Nanobody variants against a CGNR zinc finger protein

A helical aspartate, flanked by an asparagine and a tryptophan, puts a negative charge into this site on the zinc finger CGNR domain-containing protein. The binder is a nanobody (VHH). All structures and binding effects here come from computation, and none is measured.

Target sequence: METLWSDFINSEWHDWKGGGRSEDRLEKPSWQSGFLNDWRLRAPVPAADDDIAAMREFREKLHALAVDLAGGGEMGEGAWHLLNQYMKPGTVYREFAADREGSVKLQYRPAMAEWRQVLAEVAASFGQTVSQGEAGRIRVCDNPDCRWIFYDDTRNRTKKYCDDKMCGNLMKVRRFRARKKAEQNSDGDAEA

Starting nanobody: EVQLLESGGGEVQPGGSLRLSCAASGLTFSTRRMSWYRQAPGKQREWVSTILRRGVTDYAESVKGRFTISRDNAKNTLYLQMSSLRAEDTAVYYCATLSAHGGDPGKPEGYDYWGQGTLVTVKP

Folding the sequences together gives this model.
């Protein structure tokens, strides 16, 4: 399952094929517009340089936290403090509004159409994931060249890759080649 | 096995309308960003429209106001309603899924699955 916080972290792309290339998609207006639209958020596009700098800083900190949790770490006071610091500038207002069925419901809306509000929503999304006991579903892609973080929404927590067709298929091929090489070194010539 | 199967193409007079469908199987359709591309004879494949997981849409400038992308997640089906068709809309139309590694919807390298296409011909 894609989440607001995982889409944000994964705005830094690394060549999953191992070529050493990378791309910071966060700085591109096309990524910014797609991200905002996908999550129904609003902020100026293109983002100003100061906003891009703030987004990169938070992405780095949040990525490090997500990796630590995926490796079995726990939320400490410093991690909650980080989330609260990023949420504080991004207020919400409460309103009663009709939902799709016509029932009036209490809703919470972002107060600003600014990137600091967007970062607050990202921080809140991450905090909700970990506060609901779902931190065990935070995974690092098992392809070491990829570095992406994802939320494993499978029933038995069995997802190993951010993308089974790309990273999953590549790693299947790599493991097959490694097994064939090991068999050739110990048991003679076999090729699959 | 993932399959994307386009249908609804055909011949139409200028100013006419067609609705294209793309039936998807073998993937979790509701979580995928979906696009229509087209390829006219002698030209490169060009982006037409994208619909995000939650129904937000975007369009190439050449089709804005004339084409409408939509999805029915219960039926695993993507649609393109085309109206006010012009001769320059003649092309093979493809549906595609944007991969997790895909960035810009306008770049075909970011798509992991493609349909085989359906031909739309707008008569001169």
């Amino acid at each position: 399952m894609e989440t607001l916080w995982s889409d944000f972290i994964n705005s830094e792309w690394h060549d999953w094929k191992g070529g050493g290339r990378s791309e910071d998609r966060l700085e591109k207006p096309s990524w910014q517009s797609g991200f905002l639209n996908d999550w129904r958020l609003r902020a100026p596009v293109p983002a100003a340089d100061d906003d891009i700098a703030a987004m990169r800083e938070f992405r780095e900190k949040l990525h490090a936290l997500a990796v630590d949790l995926a490796g079995g770490g726990e939320m400490g006071e410093g991690a909650w403090h980080l989330l609260n610091q990023y949420m504080k500038p991004g207020t919400v207002y409460r309103e009663f509004a009709a939902d799709r069925e016509g029932s009036v419901k209490l809703q919470y809306r972002p107060a600003m159409a600014e990137w600091r509000q967007v970062l607050a929503e990202v921080a809140a999304s991450f905090g909700q994931t970990v506060s609901q006991g779902e931190a065990g579903r935070i995974r690092v892609c098992d392809n070491p060249d990829c570095r992406w973080i994802f939320y494993d929404d499978t029933r038995n927590r069995t997802k190993k890759y951010c993308d089974d067709k790309m990273c999953g298929n590549l790693m299947k091929v790599r493991r097959f080649r490694a097994r064939k090489k090991a068999e050739q070194n110990s048991d003679g010539d076999a090729e699959a | 096995e993932v399959q994307l199967l386009e249908s609804g193409g055909g011949e139409v007079q200028p100013g006419g309308s067609l609705r294209l469908s793309c039936a998807a199987s073998g993937l979790t359709f509701s979580t995928r960003r979906m696009s229509w591309y087209r390829q006219a004879p002698g030209k490169q494949r060009e982006w037409v429209s994208t619909i995000l997981r939650r129904g937000v849409t975007d369009y190439a400038e050449s089709v804005k106001g004339r084409f409408t992308i939509s999805r029915d997640n219960a039926k695993n089906t993507l649609y393109l309603q085309m109206s006010s068709l012009r001769a320059e809309d003649t092309a093979v139309y493809y549906c595609a899924t944007l991969s997790a590694h895909g960035g810009d919807p306008g770049k075909p390298e970011g798509y992991d699955y493609w349909g085989q296409g359906t031909l739309v011909t707008v008569k001169p």

Numbering runs sequentially along each chain, not by an antibody scheme. Each mutant is made from the running best and compared with it.

Here is what p.Leu52Tyr, in CDR2, does to the starting binder: it raises predicted affinity greatly. The leucine design cannot be placed reliably on the target, whereas Tyr52 rests against the target's helical Gly34, Asn37 and Asp38. A broad ring plausibly suits the shallow surface that a glycine leaves on a helix. The mutation is carried forward.

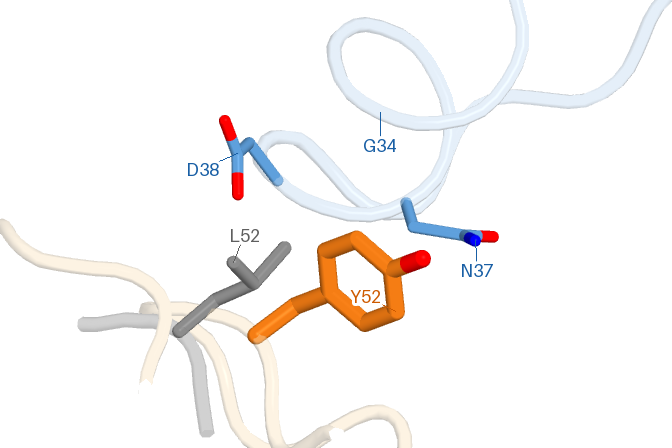
The p.Leu52Tyr mutation, with the old side chain in gray, the new one in orange, and target Gly34, Asn37 and Asp38 in blue. Throughout, dashed lines are the polar contacts of just the one model drawn; the discussion ignores those that don't recur across predictions.

Under p.Gly103Ala, in CDR3, predicted binding is essentially unaffected. Gly103 only grazes target Arg25, while Ala103 makes a backbone hydrogen bond to it. However, binder Gly102 loses its own bond to Arg25, and binder Arg32 loses a salt bridge to target Asp163. These changes may offset each other, and glycine stays.

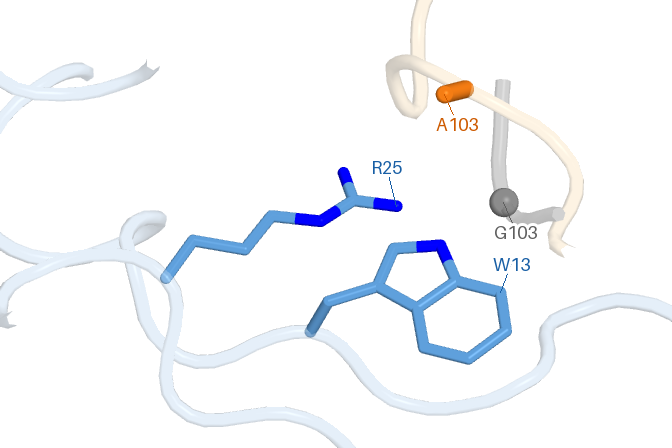
The p.Gly103Ala mutation beside target Trp13 and Arg25.

Put simply, p.Thr31Ser, in CDR1, is expected to leave the binder sticking about as before. Thr31 packs against target Glu2, which the smaller serine merely brushes. Packing also lapses between binder Arg33 and target Asp38, and between binder Ser99 and target Met166, apparently at little cost. Threonine stays.

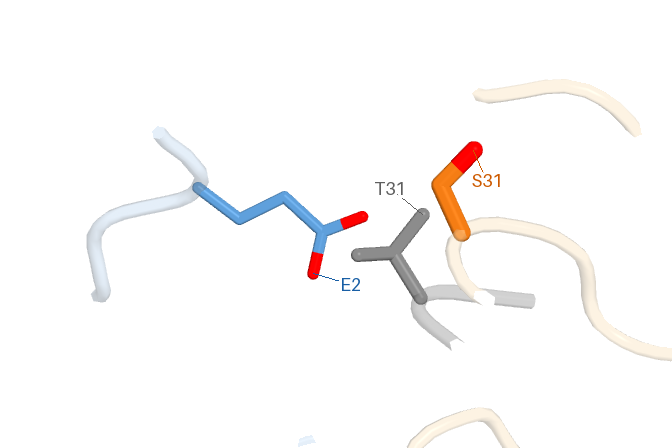
The p.Thr31Ser mutation beside target Glu2.

The CDR1 mutation p.Arg33Tyr is a large loss for predicted binding. Arg33 forms a salt bridge with target Asp38, hydrogen-bonds to the backbone of target Gly34 and packs against both. The mutant has no dependable pose, perhaps because a neutral ring cannot replace that charge pairing. Arginine stays.

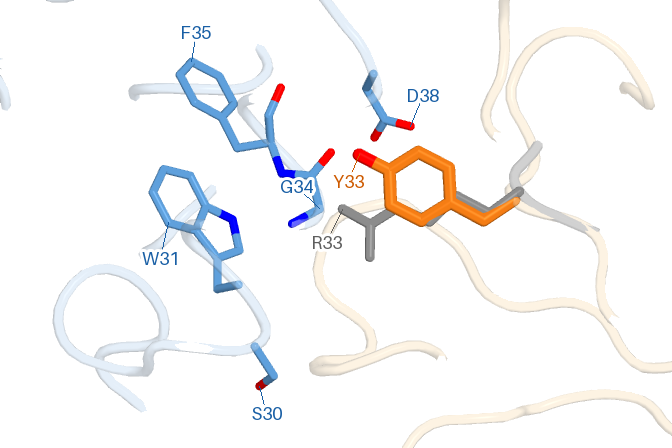
The p.Arg33Tyr mutant laid onto the earlier design's pose, with target Ser30, Trp31, Gly34, Phe35 and Asp38.

Set against the running best, the CDR2 mutant p.Arg54Trp is predicted to bind worse. Both residues hydrogen-bond to the backbone of target Asp38, pack against Trp39 and Arg40, and bond to Arg40 through their own backbone. Tryptophan, though, stops packing against Asp38 and trades a backbone hydrogen bond to target Arg100 for packing. Binder Val56 also comes off Arg40, suggesting that the bulky ring disturbs the loop's fit. Arg54 stays.

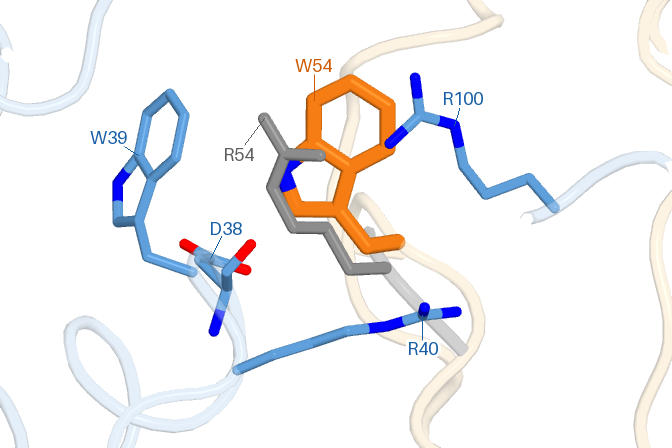
The p.Arg54Trp mutation among target Asp38, Trp39, Arg40 and Arg100.

Here is what p.Gly103Phe does in CDR3: it leaves computed affinity about the same. Glycine skims target Arg25, and even the large ring only skims Glu23 and Arg25, while binder Ser99 loses its packing against target Met166. These charged neighbours seem to offer no hydrophobic pocket. The running best is unchanged.

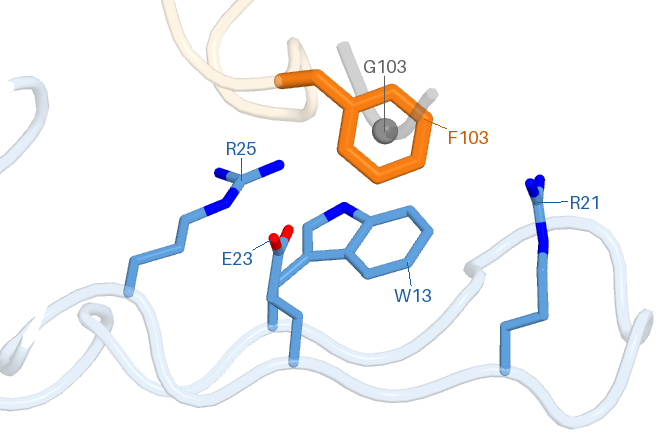
The p.Gly103Phe mutation with target Trp13, Arg21, Glu23 and Arg25.

Under p.Gly102Asn, also in CDR3, modelled binding is much the same. Glycine's backbone hydrogen bond to target Arg25 gives way to glancing contacts with Trp16 and Arg25. Binder Ala100 picks up a backbone bond to Arg25 and packs against target Trp148, while binder Arg33 loses its bond to target Gly34. The loop appears to compensate by rearranging. Gly102 stays.

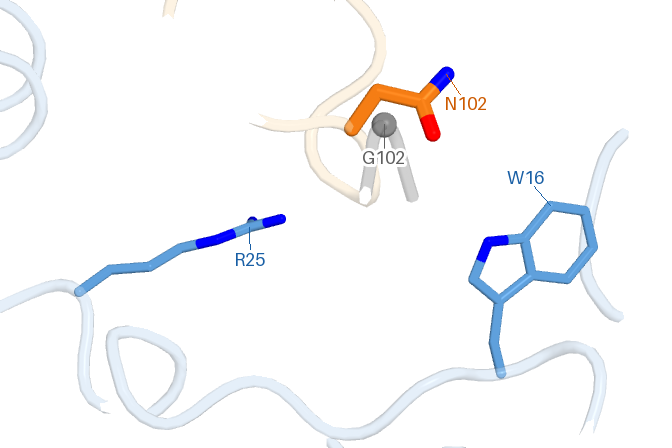
The p.Gly102Asn mutation beside target Trp16 and Arg25.

Put simply, p.Tyr52Ile is predicted to make the binder stick far less tightly. Tyrosine covers target Gly34, Asn37 and Asp38, but with isoleucine no convincing arrangement emerges. Leucine behaves likewise, so hydrophobicity alone seems insufficient at this CDR2 position. Tyrosine stays, although these mutants do not separate the role of its ring from that of its hydroxyl.

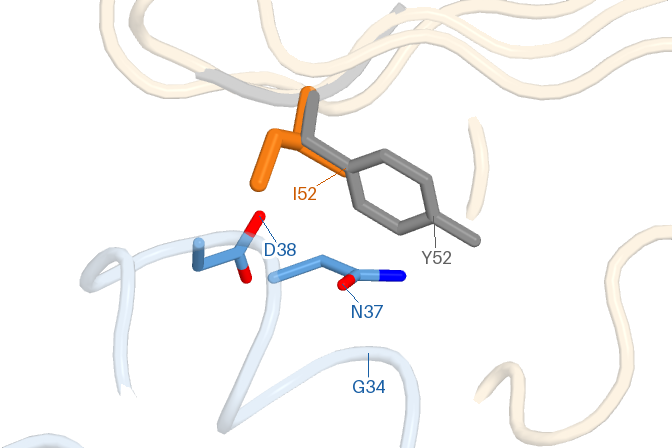
The p.Tyr52Ile mutant laid onto the earlier design's pose, with target Gly34, Asn37 and Asp38.

The CDR3 mutation p.Ala100Pro is a gain for predicted binding. Alanine hardly reaches target Trp148, Asp163 and Met166, whereas proline packs against Met166. Its ring offers the methionine more nonpolar surface and may stiffen the loop, apparently outweighing the loss of binder Arg32's salt bridge to Asp163. Pro100 joins Tyr52 in the running best.

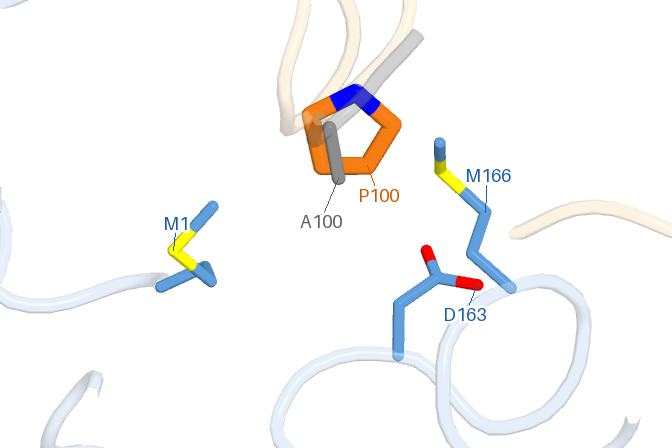
The p.Ala100Pro mutation with target Met1, Asp163 and Met166.

The p.Arg33Glu mutant is compared with this running best, and its computed binding is far worse. In CDR1, Arg33 lies against target Gly34 and Asp38 and pairs with the aspartate's charge. Glutamate leaves the binder without a trustworthy placement, plausibly because it removes the salt bridge and sets acid against acid. Arginine stays.

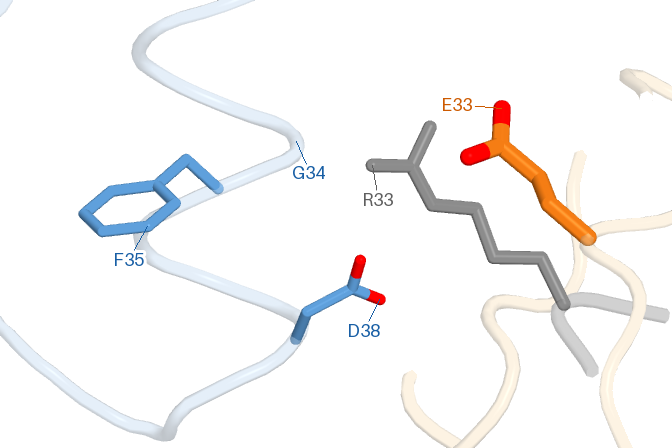
The p.Arg33Glu mutation with target Gly34, Phe35 and Asp38.

Here is what p.Arg53Lys does in CDR2: it raises predicted affinity. Arginine forms salt bridges with target Asp7 and Asp38 and packs against the latter. Lysine keeps all of this and adds packing and a salt bridge with target Glu2. Since the charge is the same, its compact, flexible tip may simply fit better among these acids. Lys53 is carried forward.

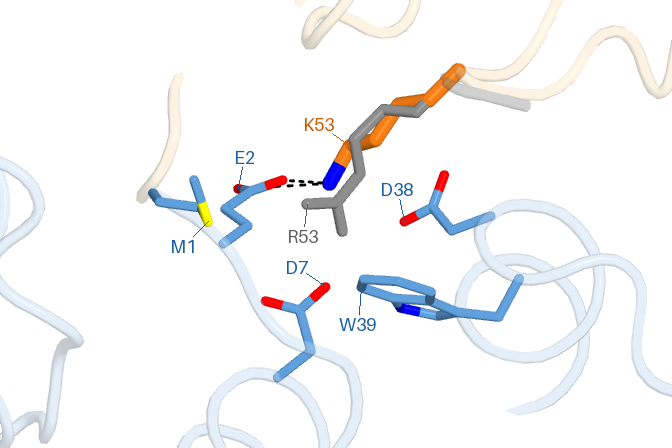
The p.Arg53Lys mutation among target Met1, Glu2, Asp7, Asp38 and Trp39.

Under p.Arg33Tyr, now alongside Lys53 and Pro100, predicted binding is far worse. Arg33 bridges to target Asp38, packs against Gly34 and bonds to its backbone, while the mutant's position is again uncertain. Binder Lys53 also pairs with Asp38, but it seemingly cannot cover for the arginine, which stays.

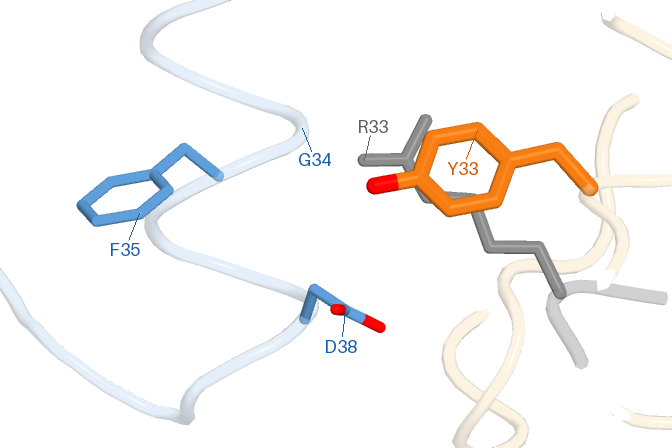
The p.Arg33Tyr mutation with target Gly34, Phe35 and Asp38.

Put simply, p.Arg33Trp is expected to make the binder hold on much less tightly. Arginine's contacts with target Gly34 and Asp38 give way to a complex too uncertain to interpret. Tryptophan can donate a hydrogen bond but, like tyrosine and glutamate, lacks the positive charge and flexible reach that probably matter here. Arg33 stays.

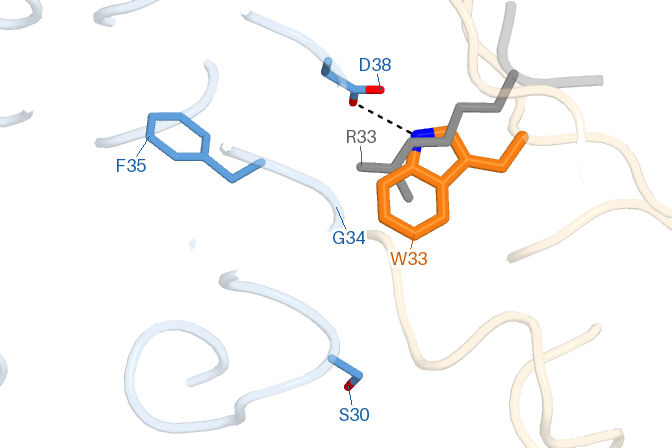
The p.Arg33Trp mutation with target Ser30, Gly34, Phe35 and Asp38.

On the current running best, p.Thr31Ser is roughly binding-neutral in the prediction. Threonine and serine both make only faint contact with target Glu2, so the methyl group at this CDR1 position appears to contribute little. Thr31 stays.

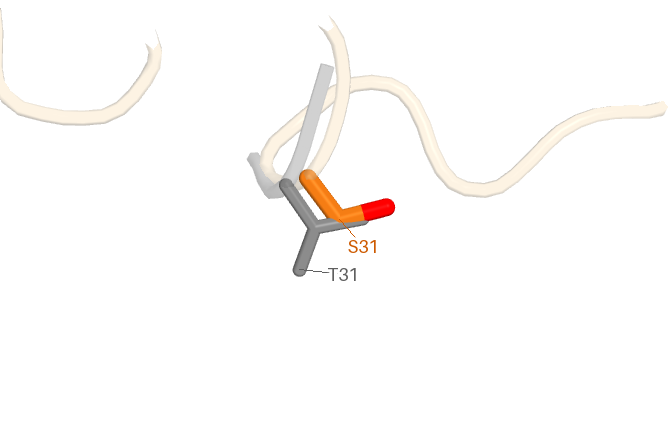
The p.Thr31Ser mutation, with no target residue close enough to be drawn.

Weighed against the running best, the CDR2 mutant p.Arg54Tyr is predicted to bind worse. Tyrosine keeps the contacts with target Trp39 and Arg40 and adds packing against Arg100, but loses the hydrogen bond to the Asp38 backbone. Elsewhere in the binder, Lys53 loses its bridge to target Asp38, Val56 comes off Arg40 and Pro100 comes off Met166. New packing of binder His101 against target Cys162 and Cys167, and a hydrogen bond from binder Asp104 to target Ser30, apparently do not compensate. As with tryptophan, a ring here seems to unsettle neighbouring contacts. Arg54 stays.

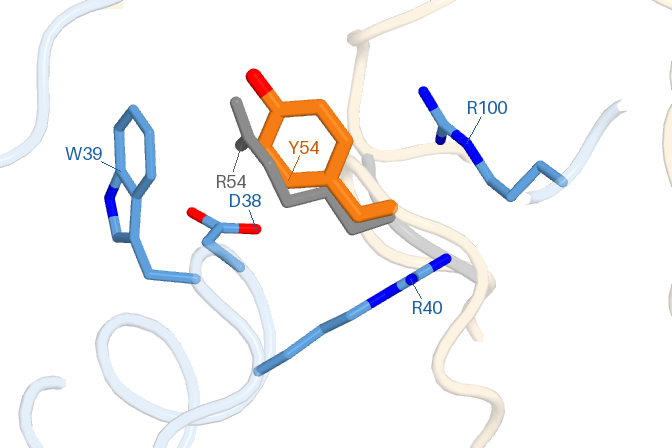
The p.Arg54Tyr mutation among target Asp38, Trp39, Arg40 and Arg100.

The best design overall carries p.Leu52Tyr, p.Arg53Lys and p.Ala100Pro. Its predicted binding is far better than the starting design's, and its interface is modelled with confidence.

Final nanobody: EVQLLESGGGEVQPGGSLRLSCAASGLTFSTRRMSWYRQAPGKQREWVSTIYKRGVTDYAESVKGRFTISRDNAKNTLYLQMSSLRAEDTAVYYCATLSPHGGDPGKPEGYDYWGQGTLVTVKP

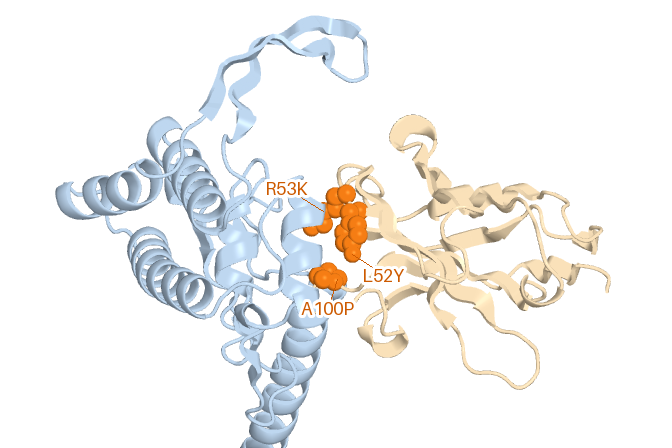
The whole final complex, with the target in pale blue, the binder in pale orange and the side chains that differ from the start as orange spheres.

The predictions favor a binder that surrounds target Asp38 with positive charge and covers the adjoining helix. That means arginine at binder position 33 to reach Asp38 and Gly34, tyrosine at 52 to lie along the helix, and lysine at 53 to pair with Glu2, Asp7 and Asp38. Arginine is preferred at 54, against target Trp39 and Arg40, with binder Val56 packing nearby.

In CDR3, the predictions favor proline at 100, against target Asp163 and Met166. Binder His101, which is never varied, contacts target Trp13, Trp16, Arg25, Trp148 and Met166. Binder positions 31, 102 and 103 tolerate the substitutions tried without benefiting from them. The choices to avoid, as modelled, are aromatic or acidic residues at 33, branched aliphatic residues at 52 and large aromatic rings at 54.